User: The target is an ATP-binding protein from Actinomycetes, possibly just one domain of it: MTPQAAQAAVDSACRRLRLPTVRAVIDEAVKVAEREQLTSHGFLAELLLAECDDRDRRSTLRRVAAAGFPRQKWLGDFDF

The starting binder is an antibody Fv: VH: QVQLVQSGAEVKKPGSSVKVSCKASGYLFFFQAMHWVRQAPGQGLEWMGWIYAYKDETQYNEKFKGRVTITADKSTSTAYMELSSLRSEDTAVYYCARLSSIGSYWGQGTTVTVSS VL: DIQMTQSPSSLSASVGDRVTITCKASQNIGDYLAWYQQKPGKAPKSLISSASSLQSGVPSRFSGSGSGTDFTLTISSLQPEDFATYFCQQNYDFAWTFGQGTKVEIK

Predicted complex (target, then binder):
């Protein structure tokens, strides 16, 4: 598989599997993985965990907003 | 192998600042949250804040009232926590930590001693 | 802030004992609660997330239960390596808070 075909397949698969974080970060993640010399298994694991962590962050934002909690001081200057 | 290596112990005077570093290796540092937690001698754990460097987002514990600044350097995979206007009650071990659904990874801790 | 109160503050137990530690939140936090183990001079280790989900590599003698405001960590048969301090922690909101800790000591 060529590098271009691989990039297209990852983009298409992320859309179908609803992995917006992986889709958004994949190109930069490859560069970081090369710098950190991750194994193939390690790279895939860390990439999927980045999706999980971002989902958890978004879930917390939705929960805090729904409960009407005061804006966090440091986030109070950063609109969502 | 995920590894978080923190800078060495510091002895500081009241009113000064300290900046603790946390170098991450073996994972995609930039795309995951990094937390800072401290523990005073004989005391429990106290959350200080987190950074999500990918989204350039931070959140801080209001107890510190703007004395804490958490930053990251993506090119070196290093997070920093700076605490200013130090007081004797800031004497503690400071940890960086990455927490996930499959486990936690903690730095070795950095002892900061504030003596008057 | 959401306050987390652990009980007891310390306990003495023997190997083989069943140990129960409780944690009470100042408001309903659903199941957004984690348990940590800490040994002297070491960083904390995650044991349980989401009130009851055992972390990978954690022995099955550890279990968590509860939801809402009242939570329990149970060690079914205490082992020599389990003498440590245990903390609960809420992640219901961004401002994480920890319980004060429960020290489990050898009798």
């Amino acid at each position: 598989m060529t590098p271009q075909a691989a990039q297209a397949a990852v983009d298409s698969a992320c859309r179908r599997l609803r992995l917006p974080t992986v889709r958004a970060v994949i190109d930069e993640a490859v560069k970081v993985a090369e710098r950190e010399q991750l194994t193939s298994h390690g790279f895939l694991a860390e990439l999927l965990l980045a999706e999980c962590d971002d989902r958890d962050r978004r879930s917390t934002l939705r929960r805090v907003a729904a409960a009407g909690f005061p804006r966090q001081k440091w986030l109070g200057d950063f609109d969502f | 192998q995920v590894q978080l290596v923190q800078s060495g112990a510091e002895v500081k005077k009241p009113g000064s600042s300290v900046k603790v570093s946390c170098k991450a290796s073996g994972y995609l540092f930039f795309f995951q949250a990094m937390h800072w937690v401290r523990q005073a001698p004989g005391q429990g754990l106290e959350w200080m804040g987190w950074i999500y460097a990918y989204k350039d987002e931070t959140q801080y514990n209001e107890k510190f009232k703007g004395r804490v600044t958490i930053t990251a350097d993506k090119s070196t995979s290093t997070a920093y926590m700076e605490l200013s206007s130090l007081r004797s009650e800031d004497t503690a071990v400071y940890y960086c930590a990455r927490l996930s659904s499959i486990g936690s990874y903690w730095g070795q801790g950095t002892t900061v001693t504030v003596s008057s | 802030d959401i306050q987390m109160t652990q009980s007891p503050s310390s306990l003495s137990a023997s190997v083989g004992d069943r140990v129960t530690i409780t944690c009470k939140a100042s408001q309903n936090i659903g199941d957004y609660l984690a348990w940590y183990q800490q040994k002297p001079g070491k960083a904390p280790k995650s044991l349980i997330s989401s009130a009851s989900s055992l972390q990978s590599g954690v022995p099955s003698r550890f279990s968590g239960s509860g939801s809402g405001t009242d939570f329990t960590l149970t060690i079914s048969s205490l082992q020599p390596e389990d003498f440590a301090t245990y903390f609960c922690q809420q992640n219901y909101d961004f401002a994480w808070t920890f319980g004060q800790g429960t020290k489990v000591e050898i009798k």

Where do they meet?

Reply: On a mostly helical surface. VH covers a hydrophobic patch around Val25, Val32 and Ala50, edged by acidic Glu28 and Glu46, while VL sits near Arg63. Binder residues are marked VH or VL, unmarked residues are the target's, and numbering runs sequentially along each chain. The structures are modeled, so every effect on binding is a prediction rather than a measurement.

User: VH Leu28, in CDR-H1, packs against Val32, Ala33, Leu38, Glu46 and Leu47. Which way does binding move with leucine 28 to aspartate?

Reply: No real change is predicted, so the parent sequence, the best so far, stays. Aspartate keeps only Val32, and the VH Glu57 salt bridge to Arg57 disappears. New hydrogen bonds from VH Tyr54 and VH Ser101 may compensate.

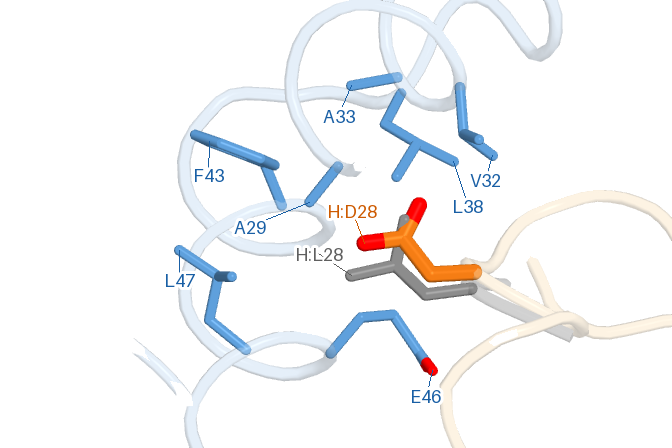
VH leucine 28 to aspartate near Val32, Leu38 and Leu47, with the old side chain gray, the new one orange and target residues blue. The close-ups each come from a single predicted structure, whose polar contacts are dashed; some don't hold up in repeat predictions, and the text doesn't count them.

User: VH Arg98, in CDR-H3, forms a salt bridge with Glu46. How does binding shift, if at all, with arginine 98 to leucine?

Reply: It shifts downward in the prediction. The variant has no reliable pose, so any reason is tentative, but a greasy side chain may sit poorly beside the charged Glu46.

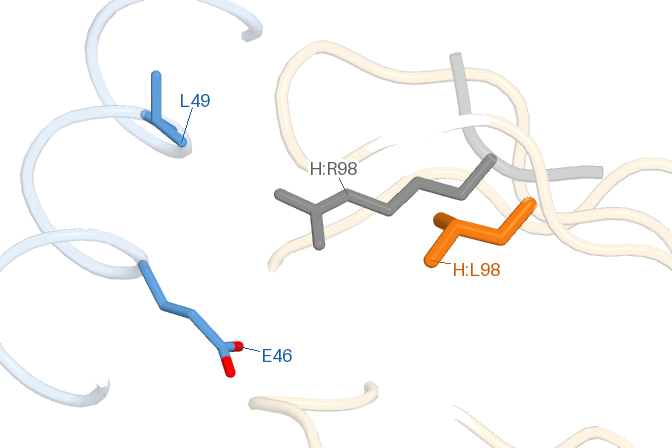
VH arginine 98 to leucine, with Glu46 and Leu49.

User: VH Ala33 only grazes Asp53. Is binding lower or higher after alanine 33 to leucine?

Reply: Neither; it is predicted to be essentially the same. The backbone of VH Leu28 gains a hydrogen bond to Glu46, but the new leucine still only brushes Asp53, so its bulk seems to add little.

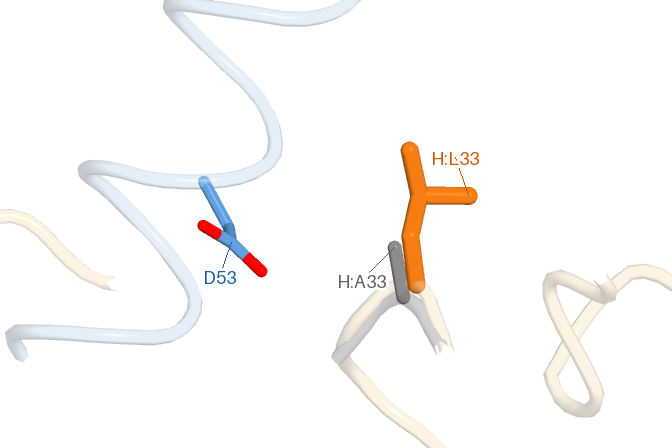
VH alanine 33 to leucine, with Asp53.

User: VH Gly26 lightly touches Glu36, Leu38 and Glu46. Is glycine 26 to threonine expected to increase affinity?

Reply: No; little change is expected. Threonine packs against Glu46 and hydrogen-bonds to it, but framework residues VH Lys74 and VH Ser77 lose their hydrogen bonds to Arg35, probably an even trade.

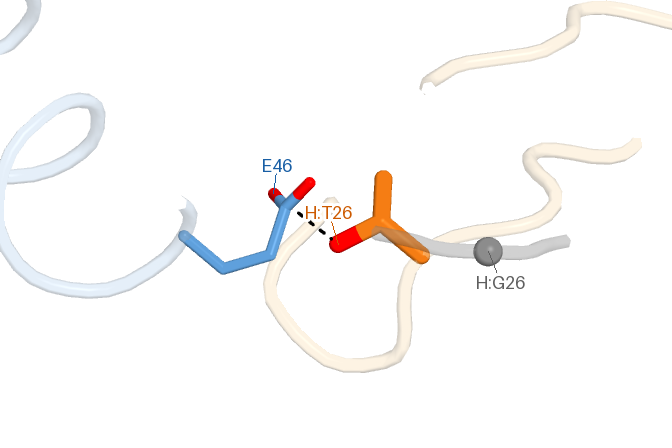
VH glycine 26 to threonine, with Glu46 and the old binder laid onto the new pose.

User: VL Tyr92, in CDR-L3, rests on Arg63 and hydrogen-bonds to it through the backbone. Is tyrosine 92 to tryptophan likely to make the binder stickier?

Reply: Yes, it is predicted to be stickier, and this variant becomes the parent sequence. Tryptophan keeps both interactions and also reaches Val64, Ala67 and Phe69. Its larger ring probably buries hydrophobic surface that tyrosine leaves uncovered.

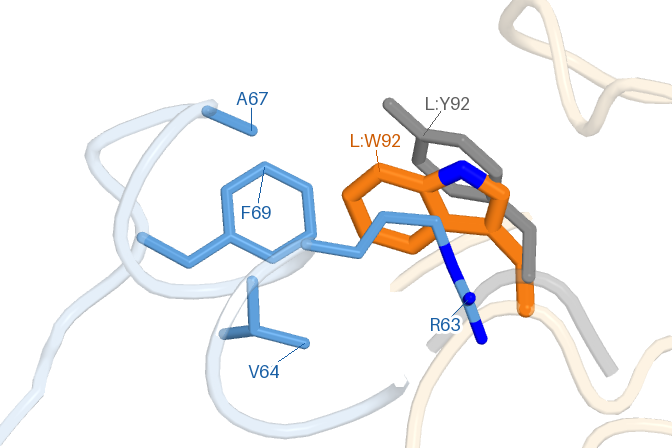
VL tyrosine 92 to tryptophan, with Arg63, Val64, Ala67 and Phe69.

User: VL Tyr32, in CDR-L1, also packs against Arg63 and hydrogen-bonds to it. In which direction does tyrosine 32 to aspartate take binding?

Reply: Downward: predicted binding deteriorates sharply, and no dependable pose emerges. Although aspartate can pair with arginine, it is short and has no flat face for the arginine to lie against. The tyrosine's reach and ring may matter more than an opposite charge.

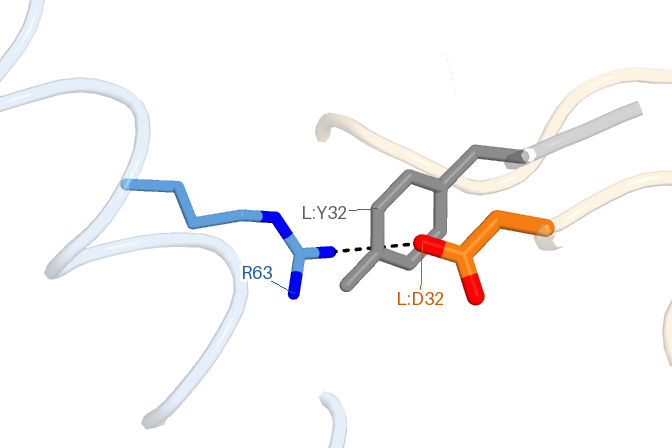
VL tyrosine 32 to aspartate, with Arg63.

User: Back at VH Arg98 and its salt bridge to Glu46, how does binding shift with arginine 98 to aspartate?

Reply: It shifts far downward in the prediction, again without a trustworthy pose. The replacement would turn attraction to Glu46 into repulsion, a plausible cause of so large a drop.

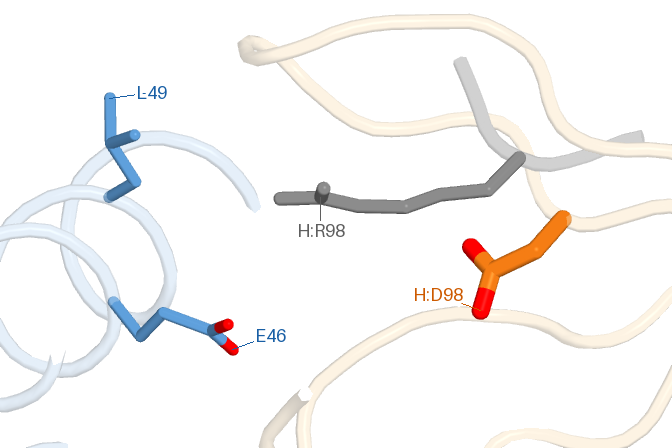
VH arginine 98 to aspartate, with Glu46 and Leu49.

User: VH Phe31 lies against Val25, Glu28 and Ala29. Is binding lower or higher after phenylalanine 31 to isoleucine?

Reply: Predicted binding is higher, so this replacement joins VL Trp92 in the parent sequence. Isoleucine touches Val25 and Ala50, while neighboring VH Phe30 gains Val25, Ala29 and Val32. The smaller side chain apparently makes room for that ring, letting both residues use the hydrophobic patch.

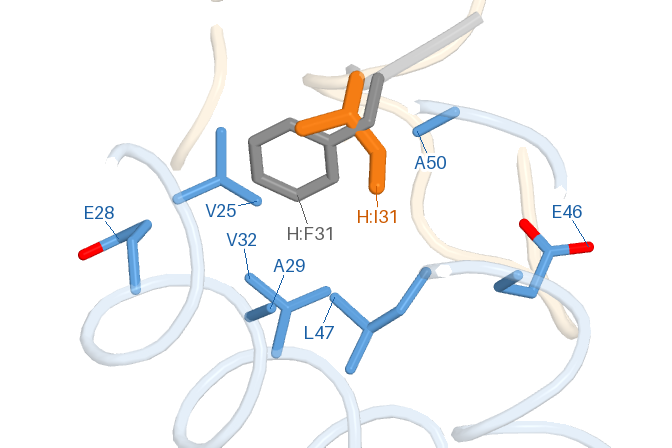
VH phenylalanine 31 to isoleucine, with Val25, Glu28, Ala29, Val32 and Ala50.

User: VH Phe30 now covers Val25, Glu28, Ala29 and Val32. Is phenylalanine 30 to glycine expected to increase affinity?

Reply: No; a decrease is expected. Glycine makes no lasting contact, and two hydrogen bonds go as well, from the VH Leu28 backbone to Glu46 and from VH Tyr52 to Asp54. Removing the ring probably uncovers the patch and loosens the loop.

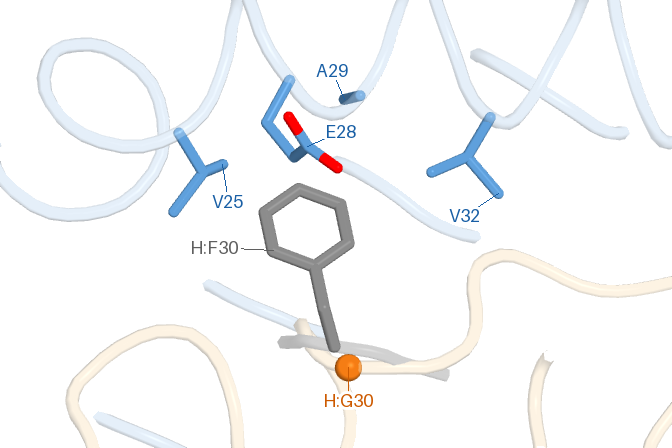
VH phenylalanine 30 to glycine, with Val25, Glu28, Ala29 and Val32.

User: VL Phe94 contacts Thr60, Leu61 and Phe78. Is phenylalanine 94 to leucine likely to make the binder stickier?

Reply: No, predicted binding is about the same, and phenylalanine stays. Leucine loses Phe78 but holds Thr60 and Leu61, while VH Ile31 picks up Leu47 and VH Trp50 picks up Arg57. A smaller hydrophobic side chain seems sufficient here.

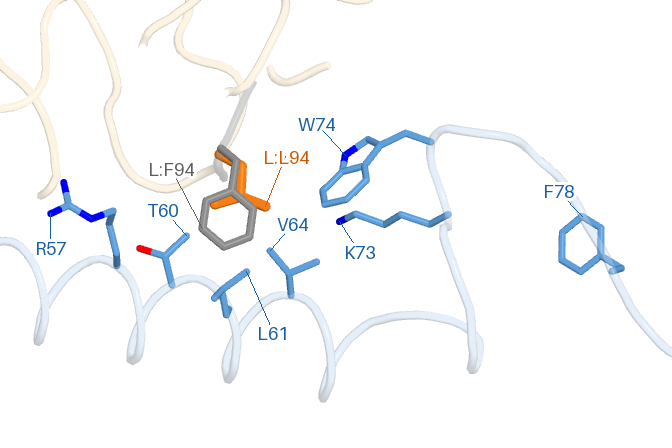
VL phenylalanine 94 to leucine, with Thr60, Leu61 and Phe78.

User: VH Gln32 hydrogen-bonds to Glu46. Which way does binding go with glutamine 32 to phenylalanine?

Reply: Upward: predicted binding improves, and the parent sequence takes on VH Phe32. The ring gives up the hydrogen bond but lies along Glu46, Leu49, Ala50 and Asp53. Covering this stretch of helix is probably worth more than a polar bond for which water can compete.

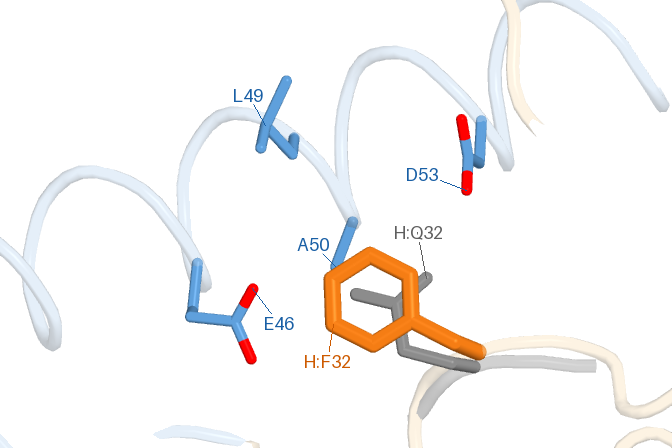
VH glutamine 32 to phenylalanine, with Glu46, Leu49, Ala50 and Asp53.

User: VH Phe30 still sits on Val25, Glu28, Ala29 and Val32. How does binding shift with phenylalanine 30 to glutamine?

Reply: The predicted shift is downward. Glutamine touches only Glu28, hydrogen-bonding to it, and Glu28 also gains a salt bridge with VH Lys74 and contact with VH Tyr54. These gains apparently cannot replace the hydrophobic packing, which glycine loses too.

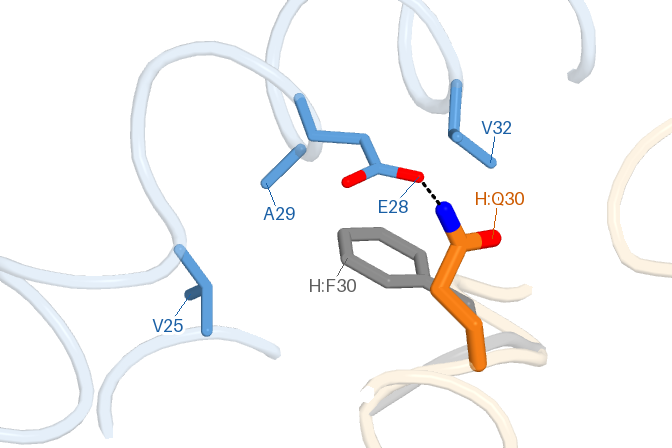
VH phenylalanine 30 to glutamine, with Val25, Glu28, Ala29 and Val32.

User: VH Ser101, in CDR-H3, has no consistent contact with the target. Is binding lower or higher after serine 101 to leucine?

Reply: Neither; the prediction is essentially unchanged. Leucine just skims Asp56 and seems to find no hydrophobic surface to bury.

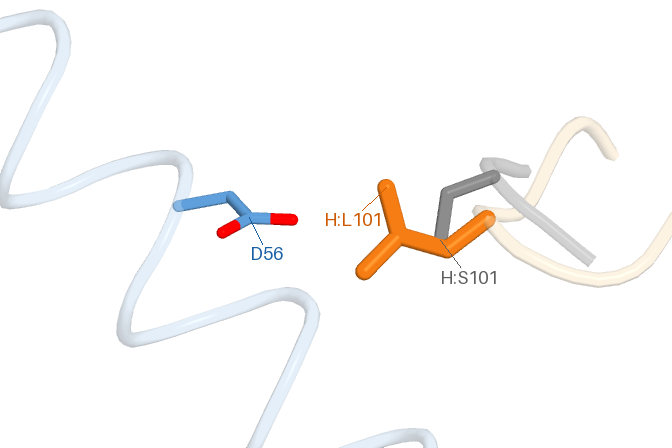
VH serine 101 to leucine, with Asp56.

User: VH Ile31 touches Val25 and Ala50. With VH Phe32 now beside it, is isoleucine 31 to phenylalanine expected to increase affinity?

Reply: No; a decrease is expected, so isoleucine stays. The restored ring returns to Val25, Glu28 and Ala29, and VH Phe30 loses Val25 and Ala29. Gains at VH Tyr27, VH Leu28 and VH Ala33 do not make up for it, which supports the idea that the rings at VH 30 and 31 compete for one patch.

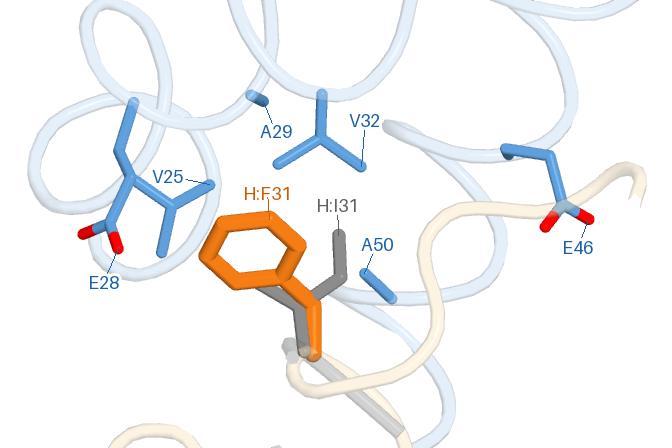
VH isoleucine 31 to phenylalanine, with Val25, Glu28, Ala29 and Ala50.

User: VH Tyr54, in CDR-H2, leans on Val25. Is tyrosine 54 to tryptophan likely to make the binder stickier?

Reply: No, binding is predicted to stay about level, and tyrosine remains. Tryptophan adds Thr21 and Ala24 to Val25, and the contacts do not explain why that brings no gain.

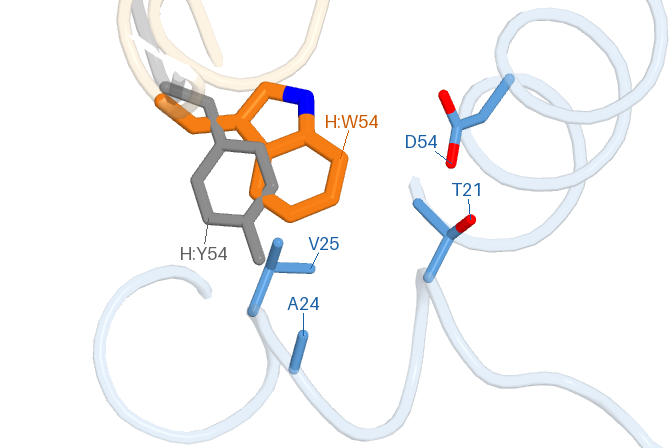
VH tyrosine 54 to tryptophan, with Thr21, Ala24 and Val25.

User: VH Arg98 still pairs with Glu46. In which direction does binding move with arginine 98 to asparagine?

Reply: No clear change is predicted, so arginine stays. Asparagine makes no persistent contact, while VH Leu28 gains Ala29, VH Ile31 gains Leu47 and VH Tyr54 gains Thr21. The salt bridge therefore looks dispensable in this parent sequence. A neutral polar residue may suit the spot better than leucine or aspartate, though those variants come from earlier parent sequences, and the later CDR-H1 packing could be cushioning the loss.

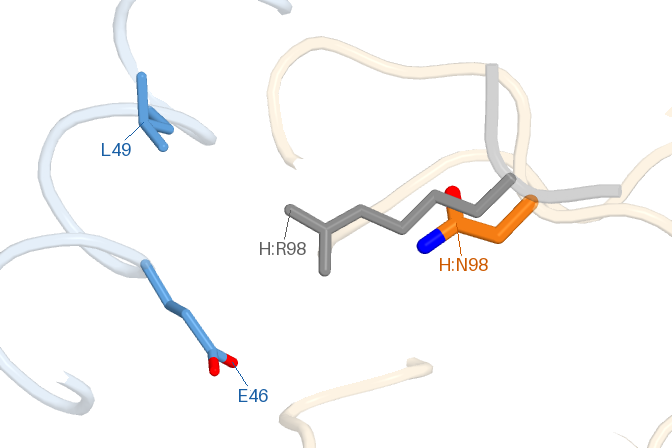
VH arginine 98 to asparagine, with Glu46 and Leu49.

User: Which design comes out best overall?

Reply: The one combining VL tyrosine 92 to tryptophan, VH phenylalanine 31 to isoleucine and VH glutamine 32 to phenylalanine. It is predicted to bind far better than the starting design, with a confidently modeled interface: VH: QVQLVQSGAEVKKPGSSVKVSCKASGYLFFIFAMHWVRQAPGQGLEWMGWIYAYKDETQYNEKFKGRVTITADKSTSTAYMELSSLRSEDTAVYYCARLSSIGSYWGQGTTVTVSS VL: DIQMTQSPSSLSASVGDRVTITCKASQNIGDYLAWYQQKPGKAPKSLISSASSLQSGVPSRFSGSGSGTDFTLTISSLQPEDFATYFCQQNWDFAWTFGQGTKVEIK

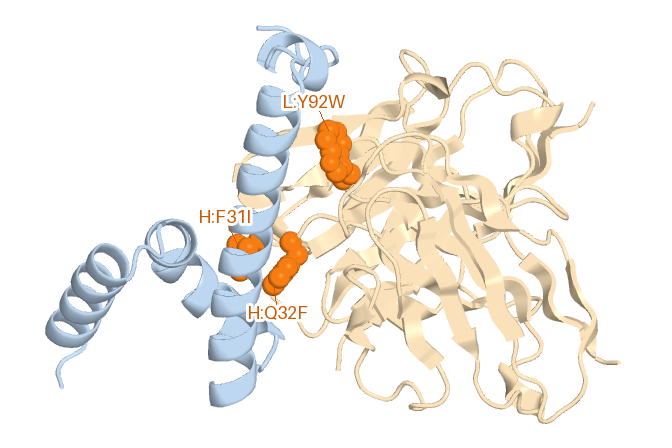
The final complex, with the target pale blue, the binder pale orange and the side chains that differ from the start as orange spheres.

User: What does this target want from a binder?

Reply: The predictions favor well-fitted hydrophobic packing in two areas. In CDR-H1, they favor phenylalanine at VH 30 over Val25, Ala29 and Val32, a compact isoleucine at VH 31 that leaves it room, and phenylalanine at VH 32 against Leu49 and Ala50. Around Arg63, they favor tyrosine at VL 32 and tryptophan at VL 92, whose ring extends to Val64 and Ala67.

Other positions are more forgiving. VL 94 accepts phenylalanine or leucine, VH 54 accepts tyrosine or tryptophan, and VH 28 tolerates aspartate in the starting design despite leucine's broad packing. VH 98, beside Glu46, takes arginine or, with the reshaped CDR-H1, asparagine. Larger side chains at VH 26, 33 and 101 bring no predicted benefit.

The predictions argue against aspartate or leucine at VH 98, aspartate at VL 32, glycine or glutamine at VH 30, and a competing ring at VH 31.